The binder covers a surface built mostly of strands, with neighbouring loops and a short stretch of helix, on a peptidase S24/S26A/S26B/S26C domain-containing protein from Paludibacterium denitrificans. All structures and changes in binding here come from computer modelling, not from measurement.

Target sequence: MERPSLRLIPRATLTIAERLWAKRHGYKKESLFSIVASGDSMEPTIPNGASLIVHRQQEIANGKVHVICRGNECYVKRLYKQMDGSVTIHSDNEKLYREINAKPDDPDTLHVVGLVVSVSFNI

Starting design, a 67-residue minibinder: MEIEIYEKDGKIYVKYEDGILVFDKKTKKPLEDNDPLPKNAEMFEILLKVIDTLQKKGIEYVLEIKA

The predicted pose of the binder on its target:
């Protein structure tokens, strides 16, 4: 049985606490969504299975974690804007994952879905 | 290509050119026979449409995204 192309995790889209946090920080609730991160490429910052709150925006916040899409895939990665207009796509688990440099003329367009503004996980 | 979202017979459908995701409206669980993404749809567009649908319809599921 082939798994679906999109995986869905049962959970509330935003909890009451997350909505209060958003209001405190001036976010409109409709501009926020939540996802679950899978894999280890952003460890130790984002453990596998962590819940992320994402603000819908196309603007890159330099040095911050974003949800991005490139080609037929979407990822959670840290982005750095470079002086030459390129974007470094950084995995915080540097021992196991290499950086990728996305240039403005690359055939696979880098799409920014949003900025990760909160990470939560069970300990 | 157009991405369509509609409800029918107690289910929520997210339809792409060559594929479809189906949710049970009452349980809000996805059905296991979801189709693969259409080859012509950009993943960015599909992702945003699915997120918007889940929020607007009150479906208590979120996307899993690879770190």
């Amino acid at each position: 049985m082939e798994r679906p192309s999109l995986r869905l995790i049962p959970r509330a889209t935003l909890t009451i606490a997350e909505r209060l946090w958003a209001k405190r920080h001036g976010y409109k609730k409709e501009s926020l969504f939540s996802i679950v991160a899978s894999g280890d490429s952003m460890e130790p910052t984002i453990p596998n299975g962590a819940s992320l709150i994402v603000h819908r925006q196309q603007e890159i916040a330099n040095g911050k974690v974003h949800v991005i899409c490139r080609g037929n895939e979407c990822y959670v990665k840290r982005l750095y804007k470079q002086m030459d207009g390129s974007v470094t796509i950084h995995s915080d688990n540097e021992k196991l994952y290499r950086e990728i440099n996305a240039k403005p003329d690359d055939p696979d367009t880098l799409h920014v879905v949003g900025l990760v503004v909160s990470v939560s996980f069970n300990i | 290509m157009e991405i369509e979202i509609y409800e029918k017979d107690g289910k929520i459908y997210v339809k792409y050119e060559d594929g479809i995701l189906v949710f049970d409206k009452k349980t809000k669980k996805p059905l296991e026979d979801n189709d693969p993404l259409p080859k012509n749809a950009e993943m960015f567009e599909i992702l945003l449409k699915v997120i918007d649908t889940l929020q607007k319809k009150g479906i208590e599921y979120v996307l899993e995204i690879k770190a």

Each round makes swaps in the binder and compares the result with the running best, initially the starting design.

## Round 1

How does D52G+I65L, in the binder's helix and last strand, fare?

Prediction: It ranks worse and is dropped. Glycine gives up a faint contact with target R56. L65 keeps isoleucine's contacts and adds target L6 and V67, but the binder repositions. Glycine tends to weaken helices and leucine suits strands less than isoleucine, so either could be responsible.

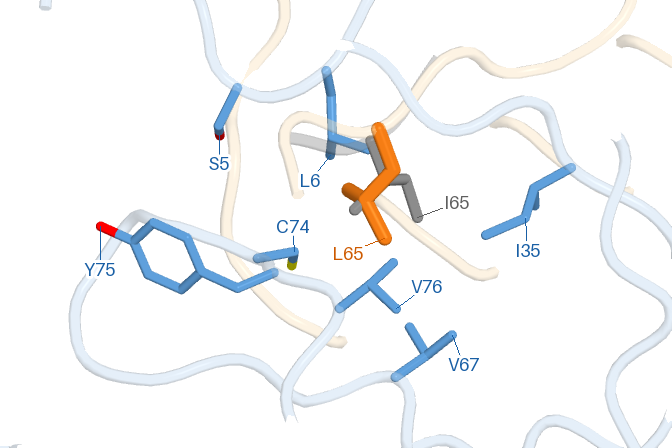
I65L near target I35, Y75 and V76, with the old side chain gray, the new one orange and target residues blue. Dashes in these pictures mark polar contacts in a single prediction; only those that persist from model to model count as bonds in the text.

## Round 2

What comes of Q55K+L63P, in the helix and last strand?

Prediction: The pair ranks better and becomes the running best. K55 trades glutamine's hydrogen bond to target R56 for a salt bridge with target E18. P63 loses leucine's contacts with target L6 and L8 but keeps the backbone bond to V36. The binder resettles, bringing its P38, K39 and A41 against target C74, E73 and H111. Neither swap can be credited alone.

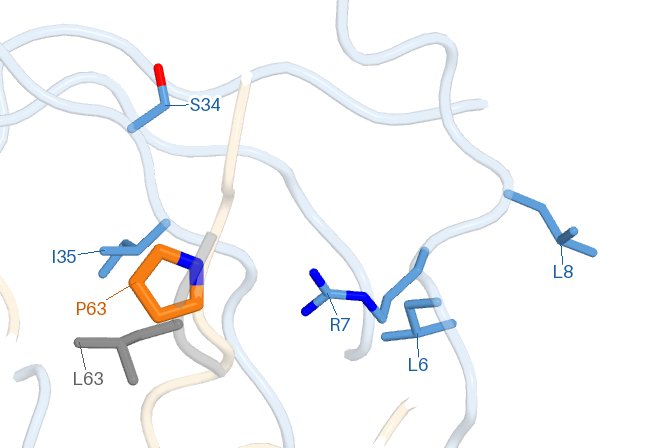
L63P near target L6, L8 and I35.

## Round 3

What happens with D33N+D35T, in a binder strand and the following loop?

Prediction: The model finds binding more likely, and both swaps are kept. Residue 33 moves from target R7 to L6, and residue 35 loses a marginal contact with target R3. Shedding negative charge near arginines is not an obvious gain, and the contacts leave the result unexplained.

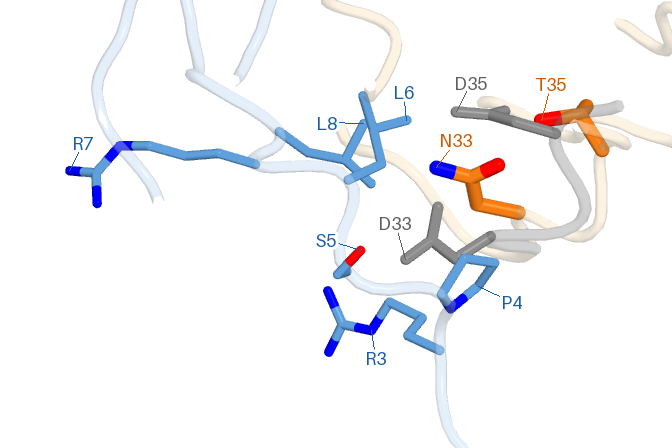
D33N+D35T near target R3, L6 and R7.

## Round 4

How does the helix respond to A41L+D52N?

Prediction: The design ranks far worse and is discarded. L41 meets target H111 just as alanine does, while neutral N52 loses the salt bridge to target R56. The bridge from binder K55 to target E18 also goes. Lost charge pairing is a plausible cause, though leucine's bulk may contribute.

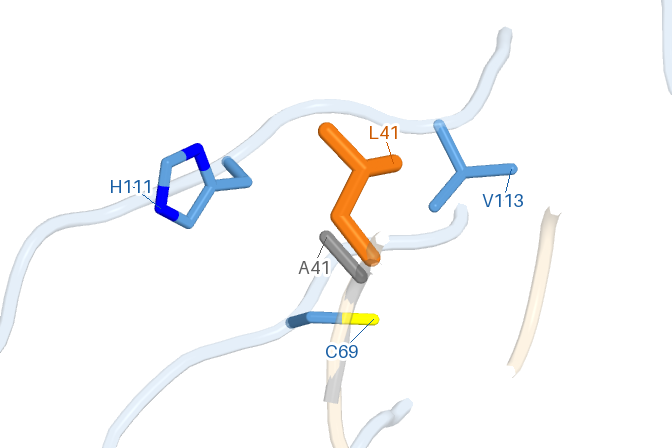
A41L near target C69, H111 and V113.

## Round 5

Where does L48F+K66Q, in the helix and last strand, leave the design?

Prediction: It is much less likely to bind, by the model, and is dropped. F48 extends leucine's contact with target F33 to R56 and V113. Q66 replaces a salt bridge to target E73 with hydrogen bonds. The extra contacts may signal crowding, or the lost charge may matter more.

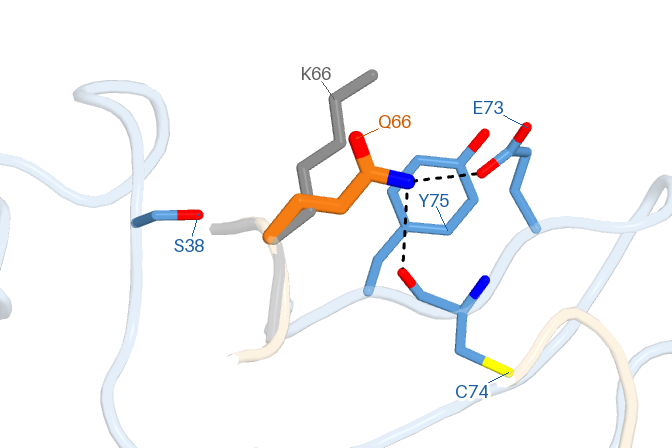
K66Q near target E73, C74 and Y75.

## Round 6

What does V62P do in the last strand?

Prediction: The ranking is about the same, so the running best stands. Proline retains valine's contacts with target L14, S34 and I35 and adds V36. A compact nonpolar side chain seems sufficient here.

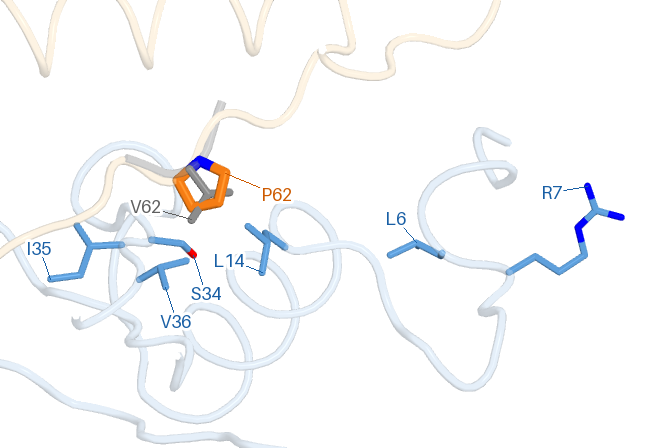
V62P near target L14, S34, I35 and V36.

## Round 7

How does K55R+K66R, in the helix and last strand, compare?

Prediction: It ranks about level and is not adopted. The arginines preserve the salt bridges to target E18 and E73, suggesting that either positive side chain serves. R55 sits near the like charge of target K29 as well as R56, and R66 loses lysine's contact with target Y75.

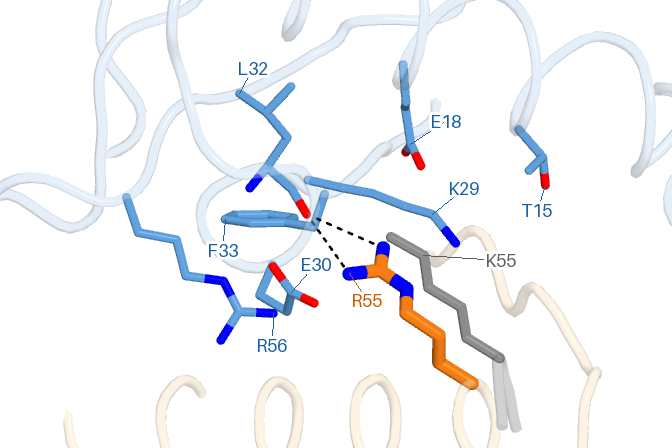
K55R near target E18, K29 and R56.

## Round 8

What follows from P30L, in a binder loop?

Prediction: This swap ranks better and is carried forward. Neither proline nor leucine touches the target consistently here, so direct contacts do not explain the gain. An effect on the loop's shape is possible.

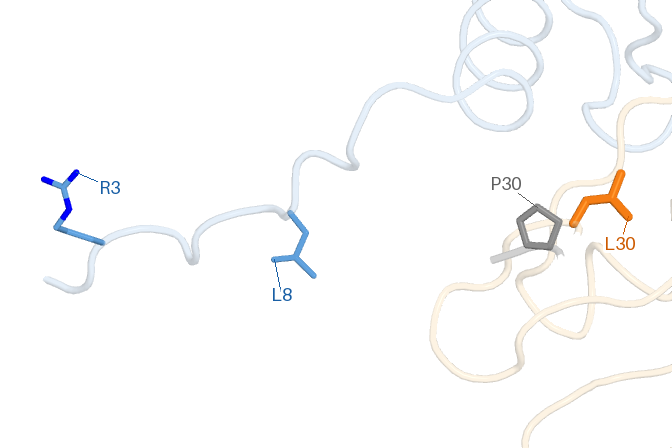
P30L with target R3 and L8.

## Round 9

What about the loop swaps K29E+T35A?

Prediction: Binding is more likely, by the model, and this becomes the running best. Binder residue 29 makes no lasting contact in either form. Unlike threonine, A35 forms backbone hydrogen bonds with target R3 and L6. Binder D18 gains a salt bridge to target R3, and binder L21 meets target L8. A smaller residue may let the target's N-terminal segment approach, though K29E could share the credit.

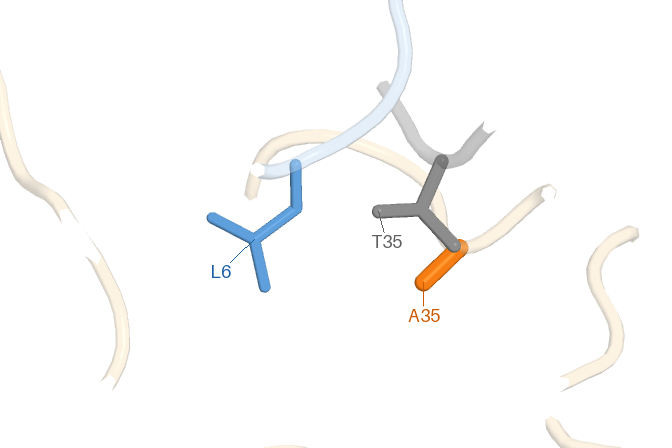
T35A beside target L6.

## Round 10

How does G19S+E64I, in two binder strands, turn out?

Prediction: It ranks worse and is set aside. I64 keeps the backbone bond to target R7 and adds contact with I9, but cannot form glutamate's salt bridge to R7. S19 loses glycine's slight contact with target R3, and neighbouring binder D18 lets go of R3 too. Either lost charge pair could matter.

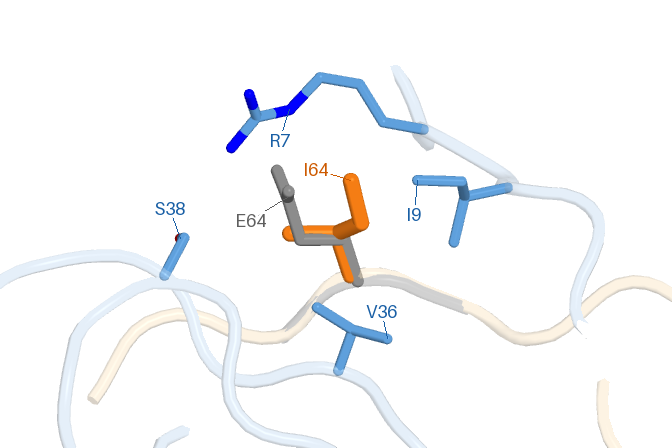
E64I near target R7, I9, V36 and S38.

## Round 11

What is the effect of E60K+I65V, just before and within the last strand?

Prediction: The model rates binding less likely, so neither swap stays. K60 gains a salt bridge to target E18 but gives up glutamate's hydrogen bonds to target R11 and T15. V65 keeps isoleucine's partners with a smaller side chain. The binder moves and its D18 releases target R3, so the new bridge apparently fails to compensate.

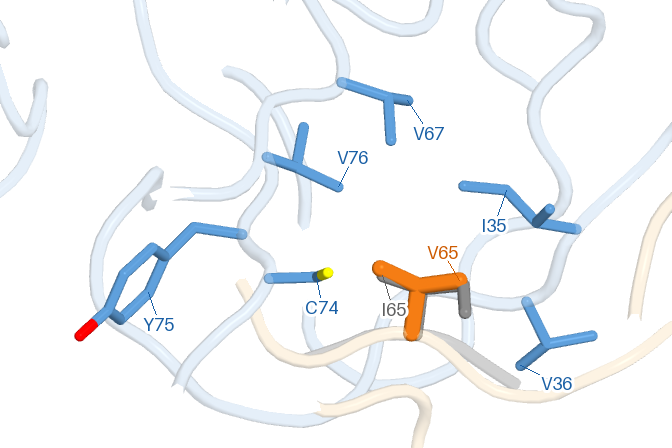
I65V near target I35, Y75 and V76.

## Round 12

How does N34E+L47W, in a loop and the helix, score?

Prediction: It ranks far worse and is dropped. E34 loses asparagine's hydrogen bonds to target R3 and S5, despite a charge that might attract R3. W47 loses leucine's contact with target L6. The binder changes position, perhaps because tryptophan is too large, though the swaps cannot be separated.

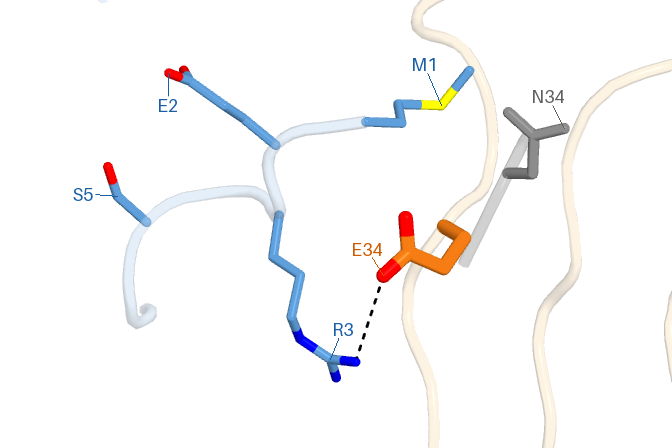
N34E near target R3 and S5.

## Round 13

What results from P36H+A67L, in a loop and at the binder's C-terminus?

Prediction: The variant is less likely to bind, by the model, and is not kept. H36 adds target P4 to proline's contact with R3. L67 reaches beyond target M42 to residues including I46 and V76. However, binder D18, N33 and N34 lose hydrogen bonds to target R3 or S5, which may outweigh the added packing.

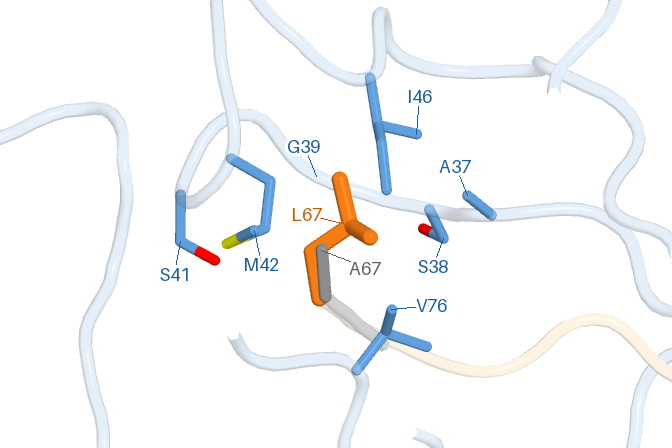
A67L near target M42, I46 and V76.

## Round 14

What does E64D change in the last strand?

Prediction: The design ranks worse, leaving the running best in place. Aspartate loses both the salt bridge and the backbone bond to target R7 and only grazes target V36 and S38, while the binder shifts. Since the charge is unchanged, glutamate's reach or better fit to a strand probably matters.

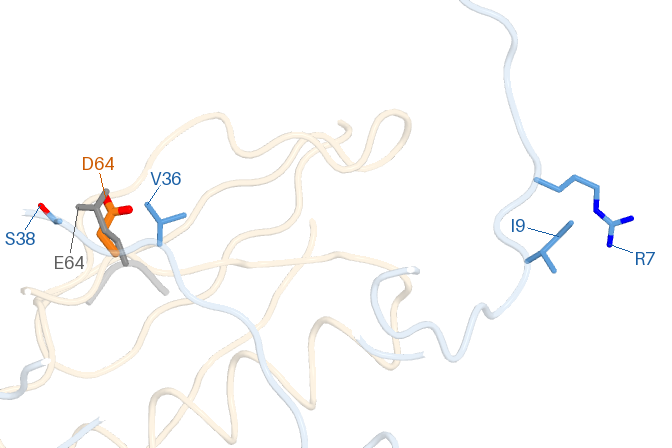
E64D near target R7, V36 and S38.

## Round 15

How is I65Q received in the same strand?

Prediction: Binding is far less likely, by the model, and the swap is dropped. Glutamine keeps the backbone bonds to target V36 and S38 and adds a hydrogen bond to the backbone of C74. It loses isoleucine's packing against target Y75 and V76, and the binder is displaced. A polar side chain seems ill suited to this hydrophobic site.

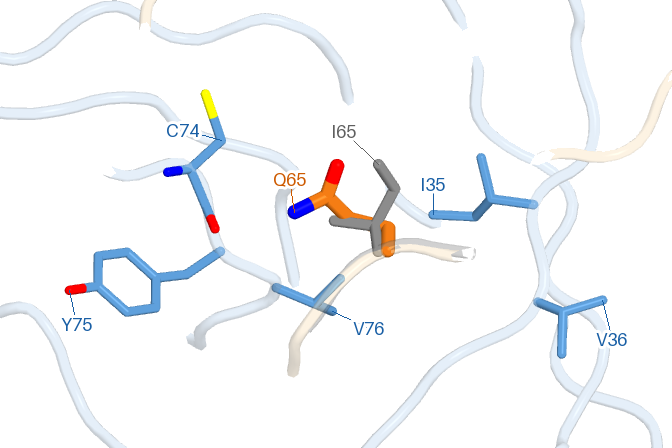
I65Q near target I35, C74, Y75 and V76.

## Round 16

Where does the helix swap E45D rank?

Prediction: It is about even with the running best, which stays. Glutamate only brushes target R56 and V113, whereas D45 forms a salt bridge with R56. Binder D52 loses its own bridge to that arginine, so the exchange probably cancels out.

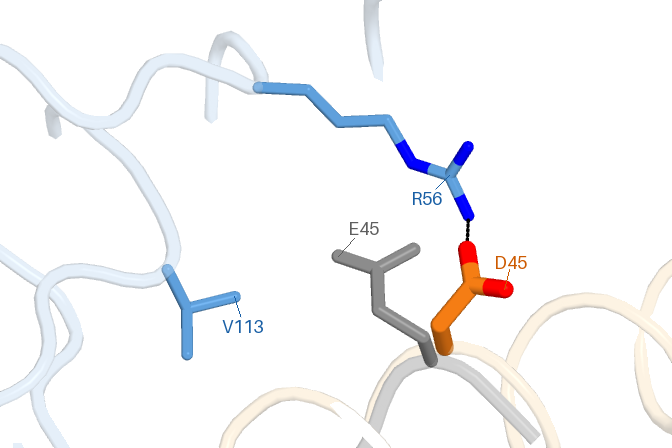
E45D near target R56 and V113.

## Round 17

What becomes of P36E+I65P, in a loop and the last strand?

Prediction: It ranks far worse and is discarded. The model cannot place this binder reliably, so its contacts are unknown. In the running best, P36 rests against target R3 and I65 pairs its backbone with target V36 and S38. Proline lacks an amide hydrogen and could break that pairing, although P36E may also contribute.

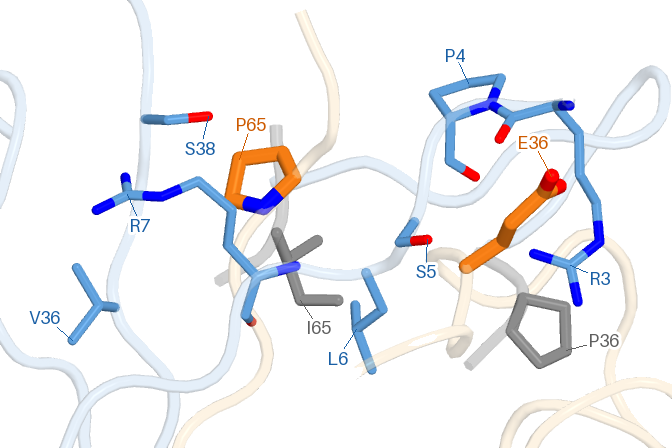
P36E+I65P laid onto the running best's pose, near target R3, V36 and S38.

## Round 18

How does F44Y+E64K, in the helix and last strand, perform?

Prediction: The pair ranks worse and is not adopted. Y44 keeps phenylalanine's hydrophobic partners and adds target C69. K64 loses the salt bridge and backbone bond to target R7, and the binder moves. Replacing an attracting charge with a repelling one is a likely cause, but the tyrosine hydroxyl is not tested alone.

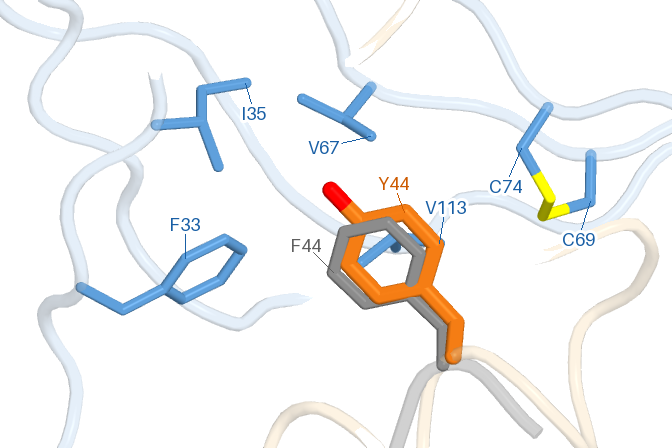
F44Y near target F33, V67, C69 and V113.

## What the target wants

The overall best comes from round 9 and carries K29E+P30L+D33N+D35A+Q55K+L63P. It ranks far better than the start, with a confidently predicted interface.

Final design: MEIEIYEKDGKIYVKYEDGILVFDKKTKELLENNAPLPKNAEMFEILLKVIDTLKKKGIEYVPEIKA

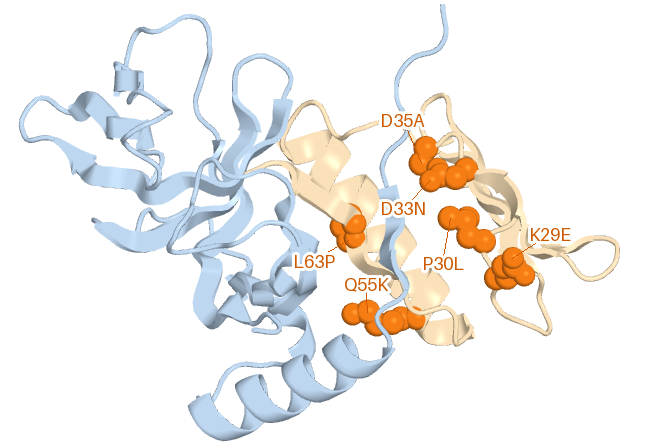
The final complex, with the target pale blue, the binder pale orange and side chains that differ from the start as orange spheres.

The predictions favor a binder strand, residues 61 to 66, whose backbone pairs with target R7, I9, V36, S38 and V76. Its clearest preferences are glutamate at 64, facing target R7, and isoleucine at 65, against target I35, Y75 and V76. Proline is accommodated at 62 and 63.

Along the binder's helix, the favored design sets F44, L47 and L48 against a hydrophobic patch that includes target L6, F33 and V113. Around it, the model favors complementary charges: lysine or arginine at binder 55 and 66 for target E18 and E73, and aspartate at 52 or 45 for target R56. Binder N33, N34 and a small A35 hydrogen-bond to the target's N-terminal segment, helped by D18, although the D18 bridge disappears readily even with distant swaps.

The predictions argue against shortening binder E64 or putting glutamine at 65. With less certainty, because these swaps come in pairs, they also disfavor proline at 65, lost negative charge at 52 or 64, lost positive charge at 66, and larger side chains at 41, 47, 48 or 67.